# Mutational analysis of a minibinder against a DUF4160 domain-containing protein

Target, a DUF4160 domain-containing protein from the Bacteroidota/Chlorobiota group: MPKLLIIGKFVFTIFSADIEEKRRHVHIISKKGRKYIVAKIWLEPNIEVEKTGNFSKEEINTILKLIEENSVIINEQLDLFYKGEKVKSIKLK

Starting binder: HLGLSKEQLKVLHSILYKLMFEGSKEAEEKQEEIFDAAGISEKHLDAFFDFFVAPDALWEALDKSPGQSFETAQENFANAVLAQQ

The two are predicted to dock like this:
Amino acid sequence: MPKLLIIGKFVFTIFSADIEEKRRHVHIISKKGRKYIVAKIWLEPNIEVEKTGNFSKEEINTILKLIEENSVIINEQLDLFYKGEKVKSIKLK
Amino acid sequence: HLGLSKEQLKVLHSILYKLMFEGSKEAEEKQEEIFDAAGISEKHLDAFFDFFVAPDALWEALDKSPGQSFETAQENFANAVLAQQ
């Protein structure tokens, strides 16, 4: 289960069990108060929220913007994952 | 140094595993109660998240190997975190 990208409080990852899922997506993990929270967002054919988790609407909108702004990096990391190559996480500001 | 016992780290593993790999609604709804019962504070959760997120090796240790018992995965995760402090 590699980390793909870390931006602020958001960790973008993909579960190793999802290697057989052909439709590209990411999970986003964060901490909110006394809870860990997880969302799932599809990347193809268009960016689409599958599960908001306990993220607020504002947080989901921020995550969607970050995905759009970093789509090249995210897709490059996913390419490595689907090739079975080791993914090294990338930390952004 | 996180200030978390081995037993507290096993609780953290259980919650994160259930959230990430099982999509457990019970874990989503009961995290705060479970953390309270285990003596896991908000400061613990912040420190753990920062520590857990930084190294890829700890992130990878969260996962359970095929055929591995859940209890063994918890033990291995807790030991991996303690070894990295």

All structures and binding outcomes below were computed, not measured.

## 1. Gln31Tyr

Binder Gln31, in helix 2, lay against target Lys35 and Tyr36 and hydrogen-bonded to the Tyr36 backbone. Its mutation to tyrosine was predicted to be deleterious. Tyr31 kept the hydrogen bond, but both it and binder Phe35 lost their packing with target Tyr36, suggesting that the bulky ring disturbed the fit.

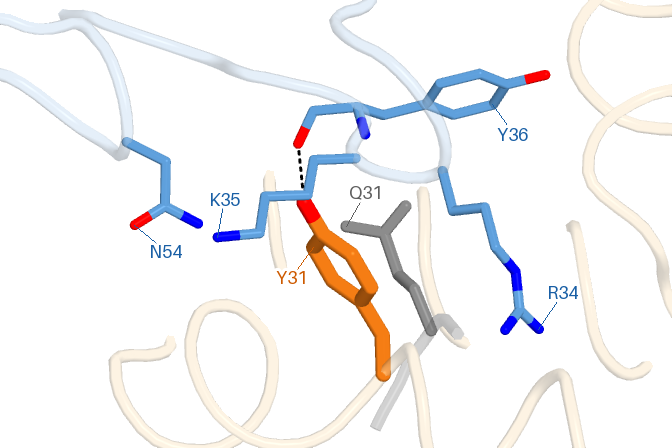
Gln31Tyr near target Lys35 and Tyr36, with the old side chain in gray, the new one in orange and target residues in blue. Only one of the repeated predictions is pictured each time, with dashes for its possible hydrogen bonds; the discussion ignores those that don't recur across predictions.

## 2. Glu42Pro and Asp56Tyr

In the binder, Glu42 (helix 3) formed a salt bridge with target Lys31 and touched Gly33 and Arg34, while Asp56 (helix 4) paired with target Lys3 and hydrogen-bonded to Ser89. Together, the mutations were predicted to be deleterious. Pro42 touched only target Arg34, and Tyr56 only Met1. Removing acidic partners from the target's lysines was the likely cost, although neither mutation was tested alone.

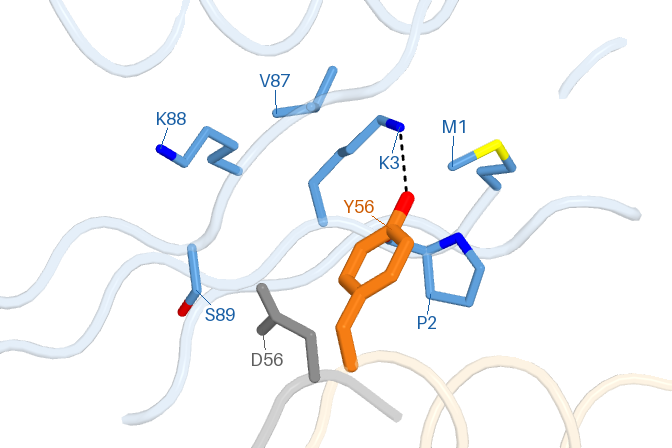
Asp56Tyr near target Met1, Lys3 and Ser89.

## 3. Gln31His

Histidine replaced the binder glutamine that contacted target Lys35 and Tyr36. The predicted effect was neutral, and the baseline was retained. Like tyrosine, His31 kept the Lys35 contact and the backbone hydrogen bond but lost packing with Tyr36. Its smaller polar ring may have been easier to accommodate.

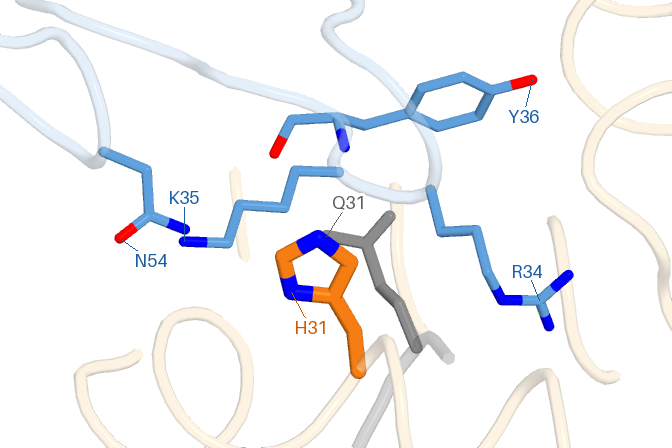
Gln31His beside target Lys35 and Tyr36.

## 4. Gln31Ile

The same glutamine, with its hydrogen bond to the target Tyr36 backbone, was changed to isoleucine. This mutation was predicted to be deleterious. Ile31 touched only target Lys35, as its hydrocarbon side chain could not supply the bond. Taken together, the variants suggested that position 31 needed hydrogen-bonding ability without excessive bulk.

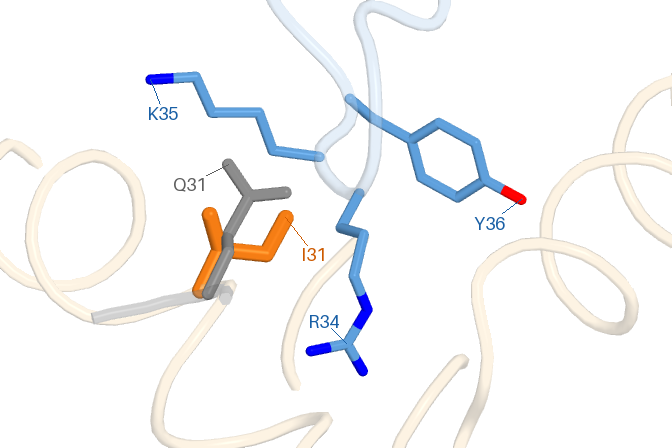
Gln31Ile with target Arg34, Lys35 and Tyr36.

## 5. Ala54Trp

Binder Ala54, at the end of helix 3, engaged the target only through a backbone hydrogen bond to Lys3. Tryptophan here was predicted to be beneficial and entered the baseline. Trp54 preserved that bond and reached target Ile6 and Lys91. The indole probably covered nonpolar surface, including the lysine's aliphatic stem, that alanine was too short to reach.

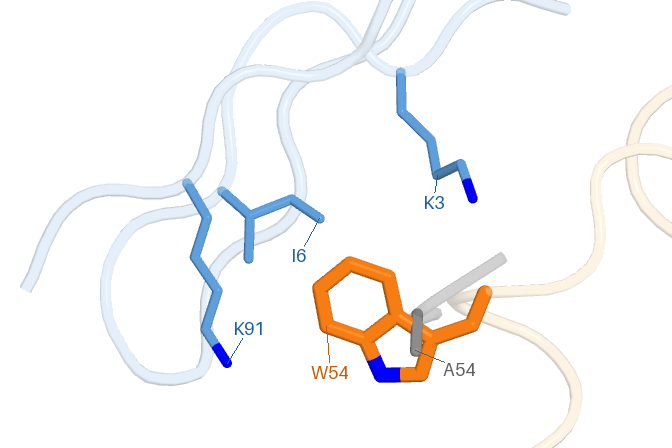
Ala54Trp among target Lys3, Ile6 and Lys91.

## 6. Phe49Tyr

In helix 3, binder Phe49 rested against target Ser30, Lys31 and Tyr36. Adding a hydroxyl was predicted to be deleterious. Tyr49 nevertheless kept those contacts and gained hydrogen bonds to the backbone of target Lys9 and Ile29. These bonds may not have repaid the cost of stripping water from the hydroxyl, though the contacts alone did not explain the result.

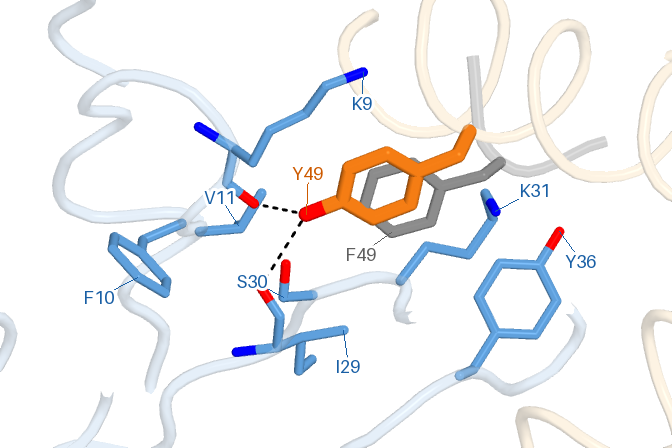
Phe49Tyr with target Lys9, Ile29, Ser30, Lys31 and Tyr36.

## 7. Phe35Val

This round placed valine at binder Phe35, a helix 2 residue that leaned on target Tyr36. The prediction was deleterious. Val35 no longer reached Tyr36 and only grazed target Arg34. The smaller side chain presumably left a gap in the hydrophobic shell around the tyrosine.

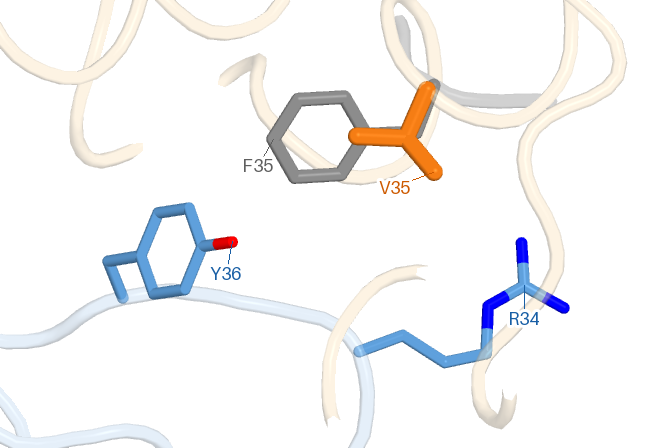
Phe35Val near target Arg34 and Tyr36.

## 8. Phe21Met and Phe35Trp

Two binder aromatics were mutated: Phe21 in helix 1, which touched target Phe15, and Phe35, which touched target Tyr36. The combination was predicted to be deleterious. Both contacts survived, and Trp35 added a hydrogen bond to the target Arg34 backbone, but binder Trp54 lost target Lys91. A poorer fit at either site was possible, and the effects could not be separated.

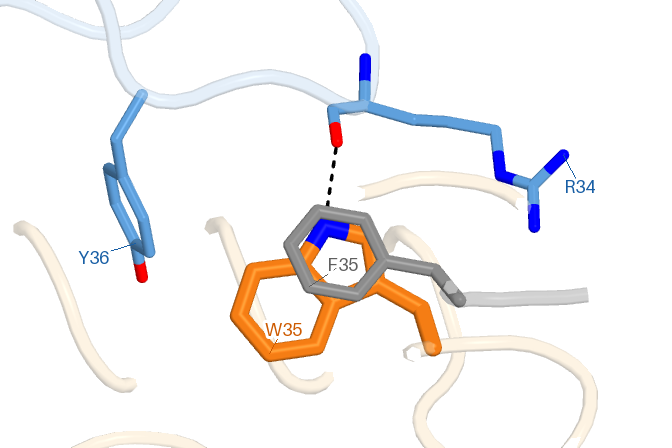
Phe35Trp beside target Arg34 and Tyr36.

## 9. Gly23Leu

Binder Gly23, in the loop after helix 1, made a backbone hydrogen bond to target Lys51. Leucine was predicted to be deleterious at this position. Leu23 lost the bond and contacted target Phe15, while binder Phe21 lost its own contact with that ring. The loop may have depended on backbone angles that glycine adopts most easily.

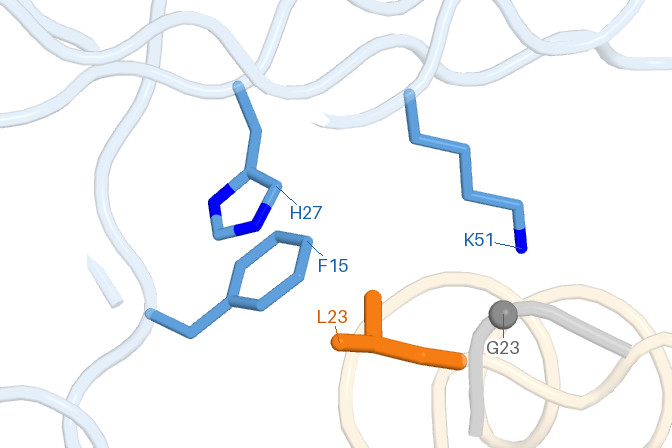
Gly23Leu with target Phe15, His27 and Lys51.

## 10. Lys43Glu

Binder Lys43, in helix 3, had no persistent contact with the target. Reversing its charge was predicted to be deleterious. Glu43 made no persistent contact either, so direct interactions offered no explanation. Repulsion from binder Glu42 and Asp46 was one possibility.

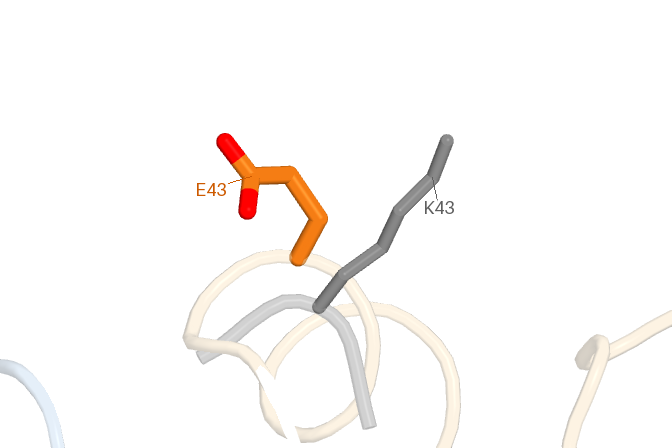
Lys43Glu, with no target residue near enough to appear.

## 11. Met20Leu

Binder Met20, in helix 1, sat among target Met1, Phe15, Ile29 and Val38. Its mutation to leucine was predicted to be beneficial, and the baseline now carried Leu20 and Trp54. Leu20 gave up Met1 but held the rest of the patch, and binder Trp59 gained target Phe15 while losing Ile29. Being less flexible than methionine, leucine may have occupied this hydrophobic site at a lower entropic cost.

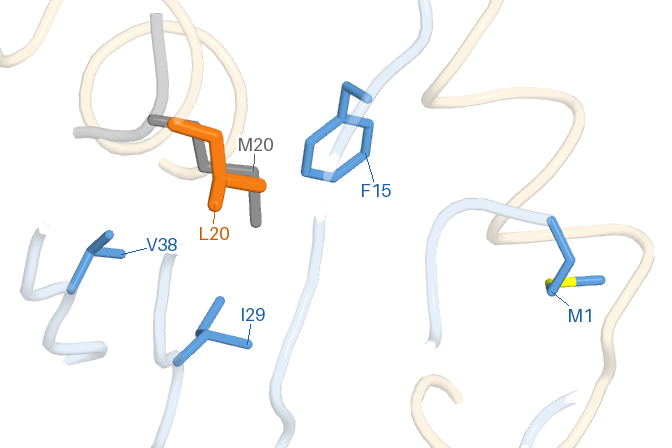
Met20Leu among target Met1, Phe15, Ile29 and Val38.

## 12. Leu62Val

In the baseline, binder Leu62 of helix 4 contacted target Phe15. Shortening it to valine was predicted to be deleterious. Val62 still touched the ring, so no lost contact accounted for the outcome. Looser packing or valine's lower helix propensity could have contributed.

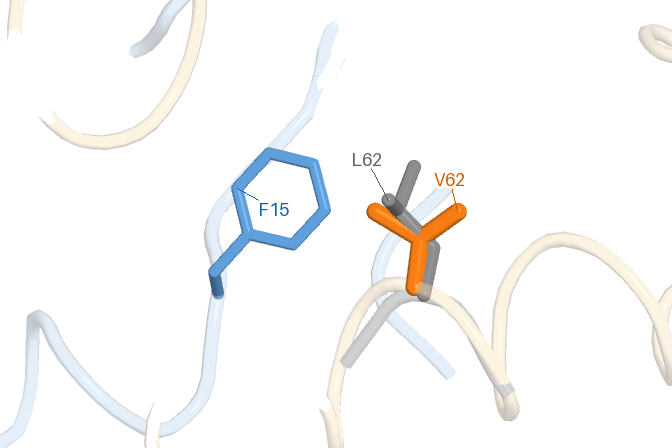
Leu62Val next to target Phe15.

## 13. Leu19Met and Asp36Asn

Binder Leu19 (helix 1) lay against target Tyr36 and Val38, and binder Asp36 (helix 2) formed a salt bridge with target Arg34. A deleterious effect was predicted for the two mutations together. Met19 retained the leucine's partners, whereas Asn36 offered Arg34 only a hydrogen bond, and binder Leu45 lost its backbone bond to target Tyr36. The missing charge was a plausible cause, but was not isolated.

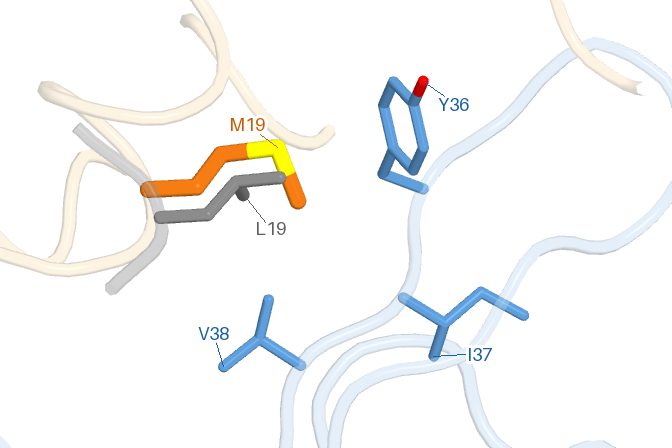
Leu19Met near target Tyr36 and Val38.

## 14. Ala80Val

Binder Ala80, in helix 5, made no lasting target contact. Mutation to valine was predicted to be deleterious. Val80 likewise stayed off the interface. Valine suits helices less well than alanine, but the contacts gave no clear reason for the result.

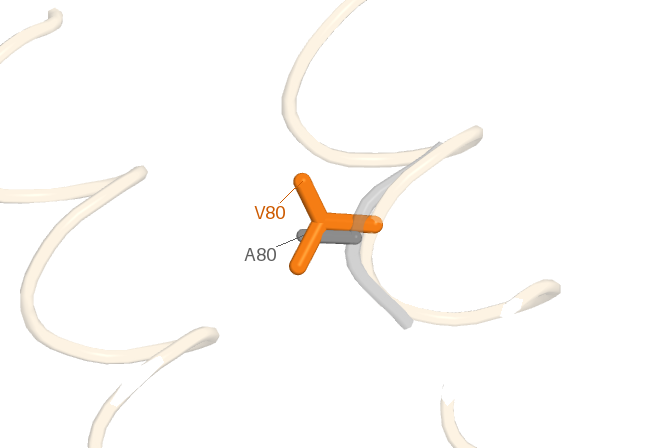
Ala80Val, with no target residue in close range.

## 15. Pro55Ser and Ala80Val

Ala80Val was combined with a mutation of binder Pro55, in the loop between helices 3 and 4; neither original residue consistently touched the target. The pair was predicted to be beneficial, and both joined the baseline. Ser55 only brushed target Lys3, Val80 remained out of contact, and binder Trp54 lost its backbone bond to Lys3. Because Ala80Val alone had been deleterious, the gain pointed to Ser55, at least alongside Val80. The contacts did not explain it, but removing proline may have relaxed the loop.

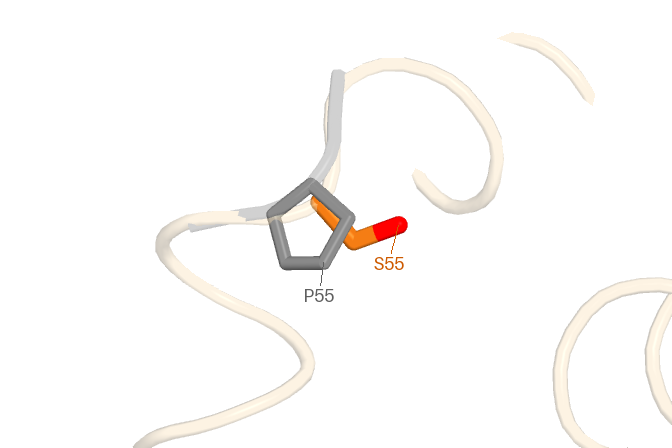
Pro55Ser, with no target residue close enough to be shown.

## 16. Ile40Leu

Binder Ile40, in the loop before helix 3, hydrogen-bonded to target Arg34 through its backbone. Leucine was predicted to be neutral and was not carried forward. Leu40 kept the bond, as expected for an interaction that did not involve the side chain, although binder Glu42 lost its salt bridge with target Lys31.

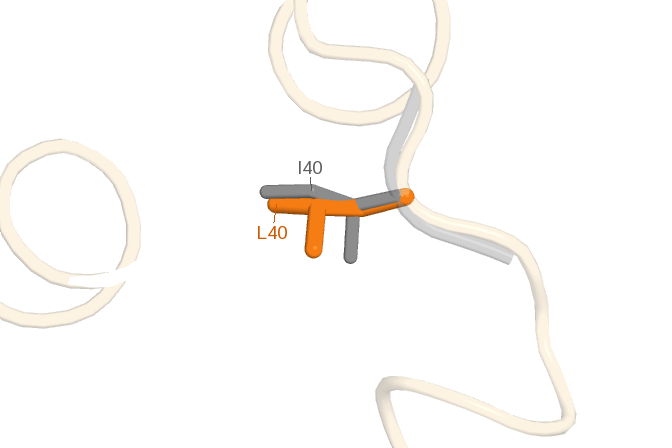
Ile40Leu, with no target residue near enough to be drawn.

## 17. Phe35Val and Glu60Asp

Both mutations shortened binder side chains: Phe35, which contacted target Tyr36, and Glu60 in helix 4, which contacted target Met1. The pair was predicted to be strongly deleterious. Val35 had no lasting target contact, Asp60 scarcely reached Met1, and binder Leu12 also lost target Tyr36. As in round 7, uncovering Tyr36 probably contributed, but the share due to Asp60 was unknown.

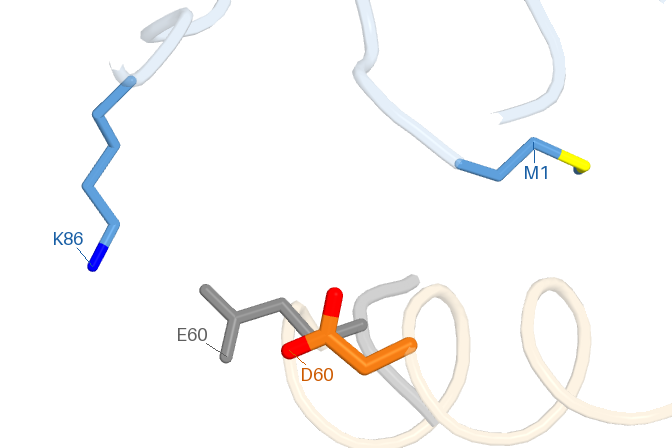
Glu60Asp near target Met1 and Lys86.

## Final design

The best design was the round 15 baseline, carrying Met20Leu, Ala54Trp, Pro55Ser and Ala80Val. It was predicted to be far better than the starting binder, and its interface was modelled with confidence.

Final binder: HLGLSKEQLKVLHSILYKLLFEGSKEAEEKQEEIFDAAGISEKHLDAFFDFFVWSDALWEALDKSPGQSFETAQENFANVVLAQQ

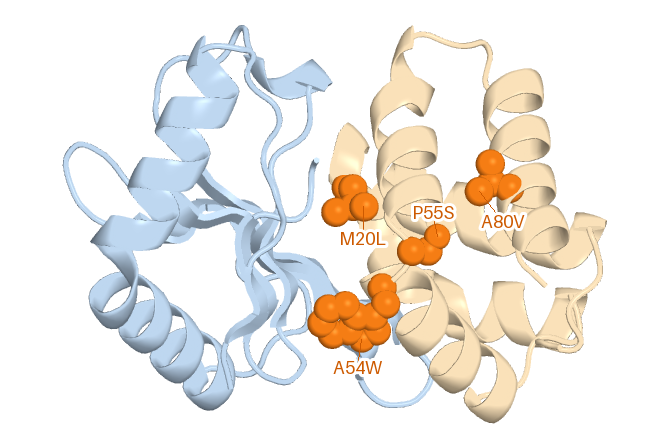
The final complex, with the target in pale blue, the binder in pale orange and side chains that differ from the start as orange spheres.

## What the target asks of a binder

The predictions favored a hydrophobic shell around target Tyr36, supplied by binder Leu12, Leu16, Leu19, Phe35, Leu45, Phe48 and Phe49. Phenylalanine was preferred to valine at position 35 and to tyrosine at 49. Position 31 suited a medium-sized hydrogen-bonding residue, glutamine or histidine.

Target Phe15 and its neighbors formed another nonpolar patch, met by binder Leu20, Phe21, Trp59 and Leu62, with leucine preferred at both 20 and 62. A large aromatic at binder position 54 extended the interface to target Ile6 and Lys91. In the binder's loops, the predictions favored glycine at 23 and serine at 55, and accepted isoleucine or leucine at 40.

The target's basic residues were matched by binder acids: Lys3 by Asp56, Lys31 by Glu42 and Asp46, Arg34 by Asp36, and Lys51 by Glu28. Designs lacking some of these charges fared worse, although the evidence came only from paired mutations.

The changes to avoid, according to the predictions, were shrinking the hydrophobic side chains that met target Tyr36 and Phe15, placing tyrosine or isoleucine at binder position 31, and reversing the charge of binder Lys43. An added hydrogen bond did not guarantee a predicted gain, and positions without target contacts were not necessarily free to vary.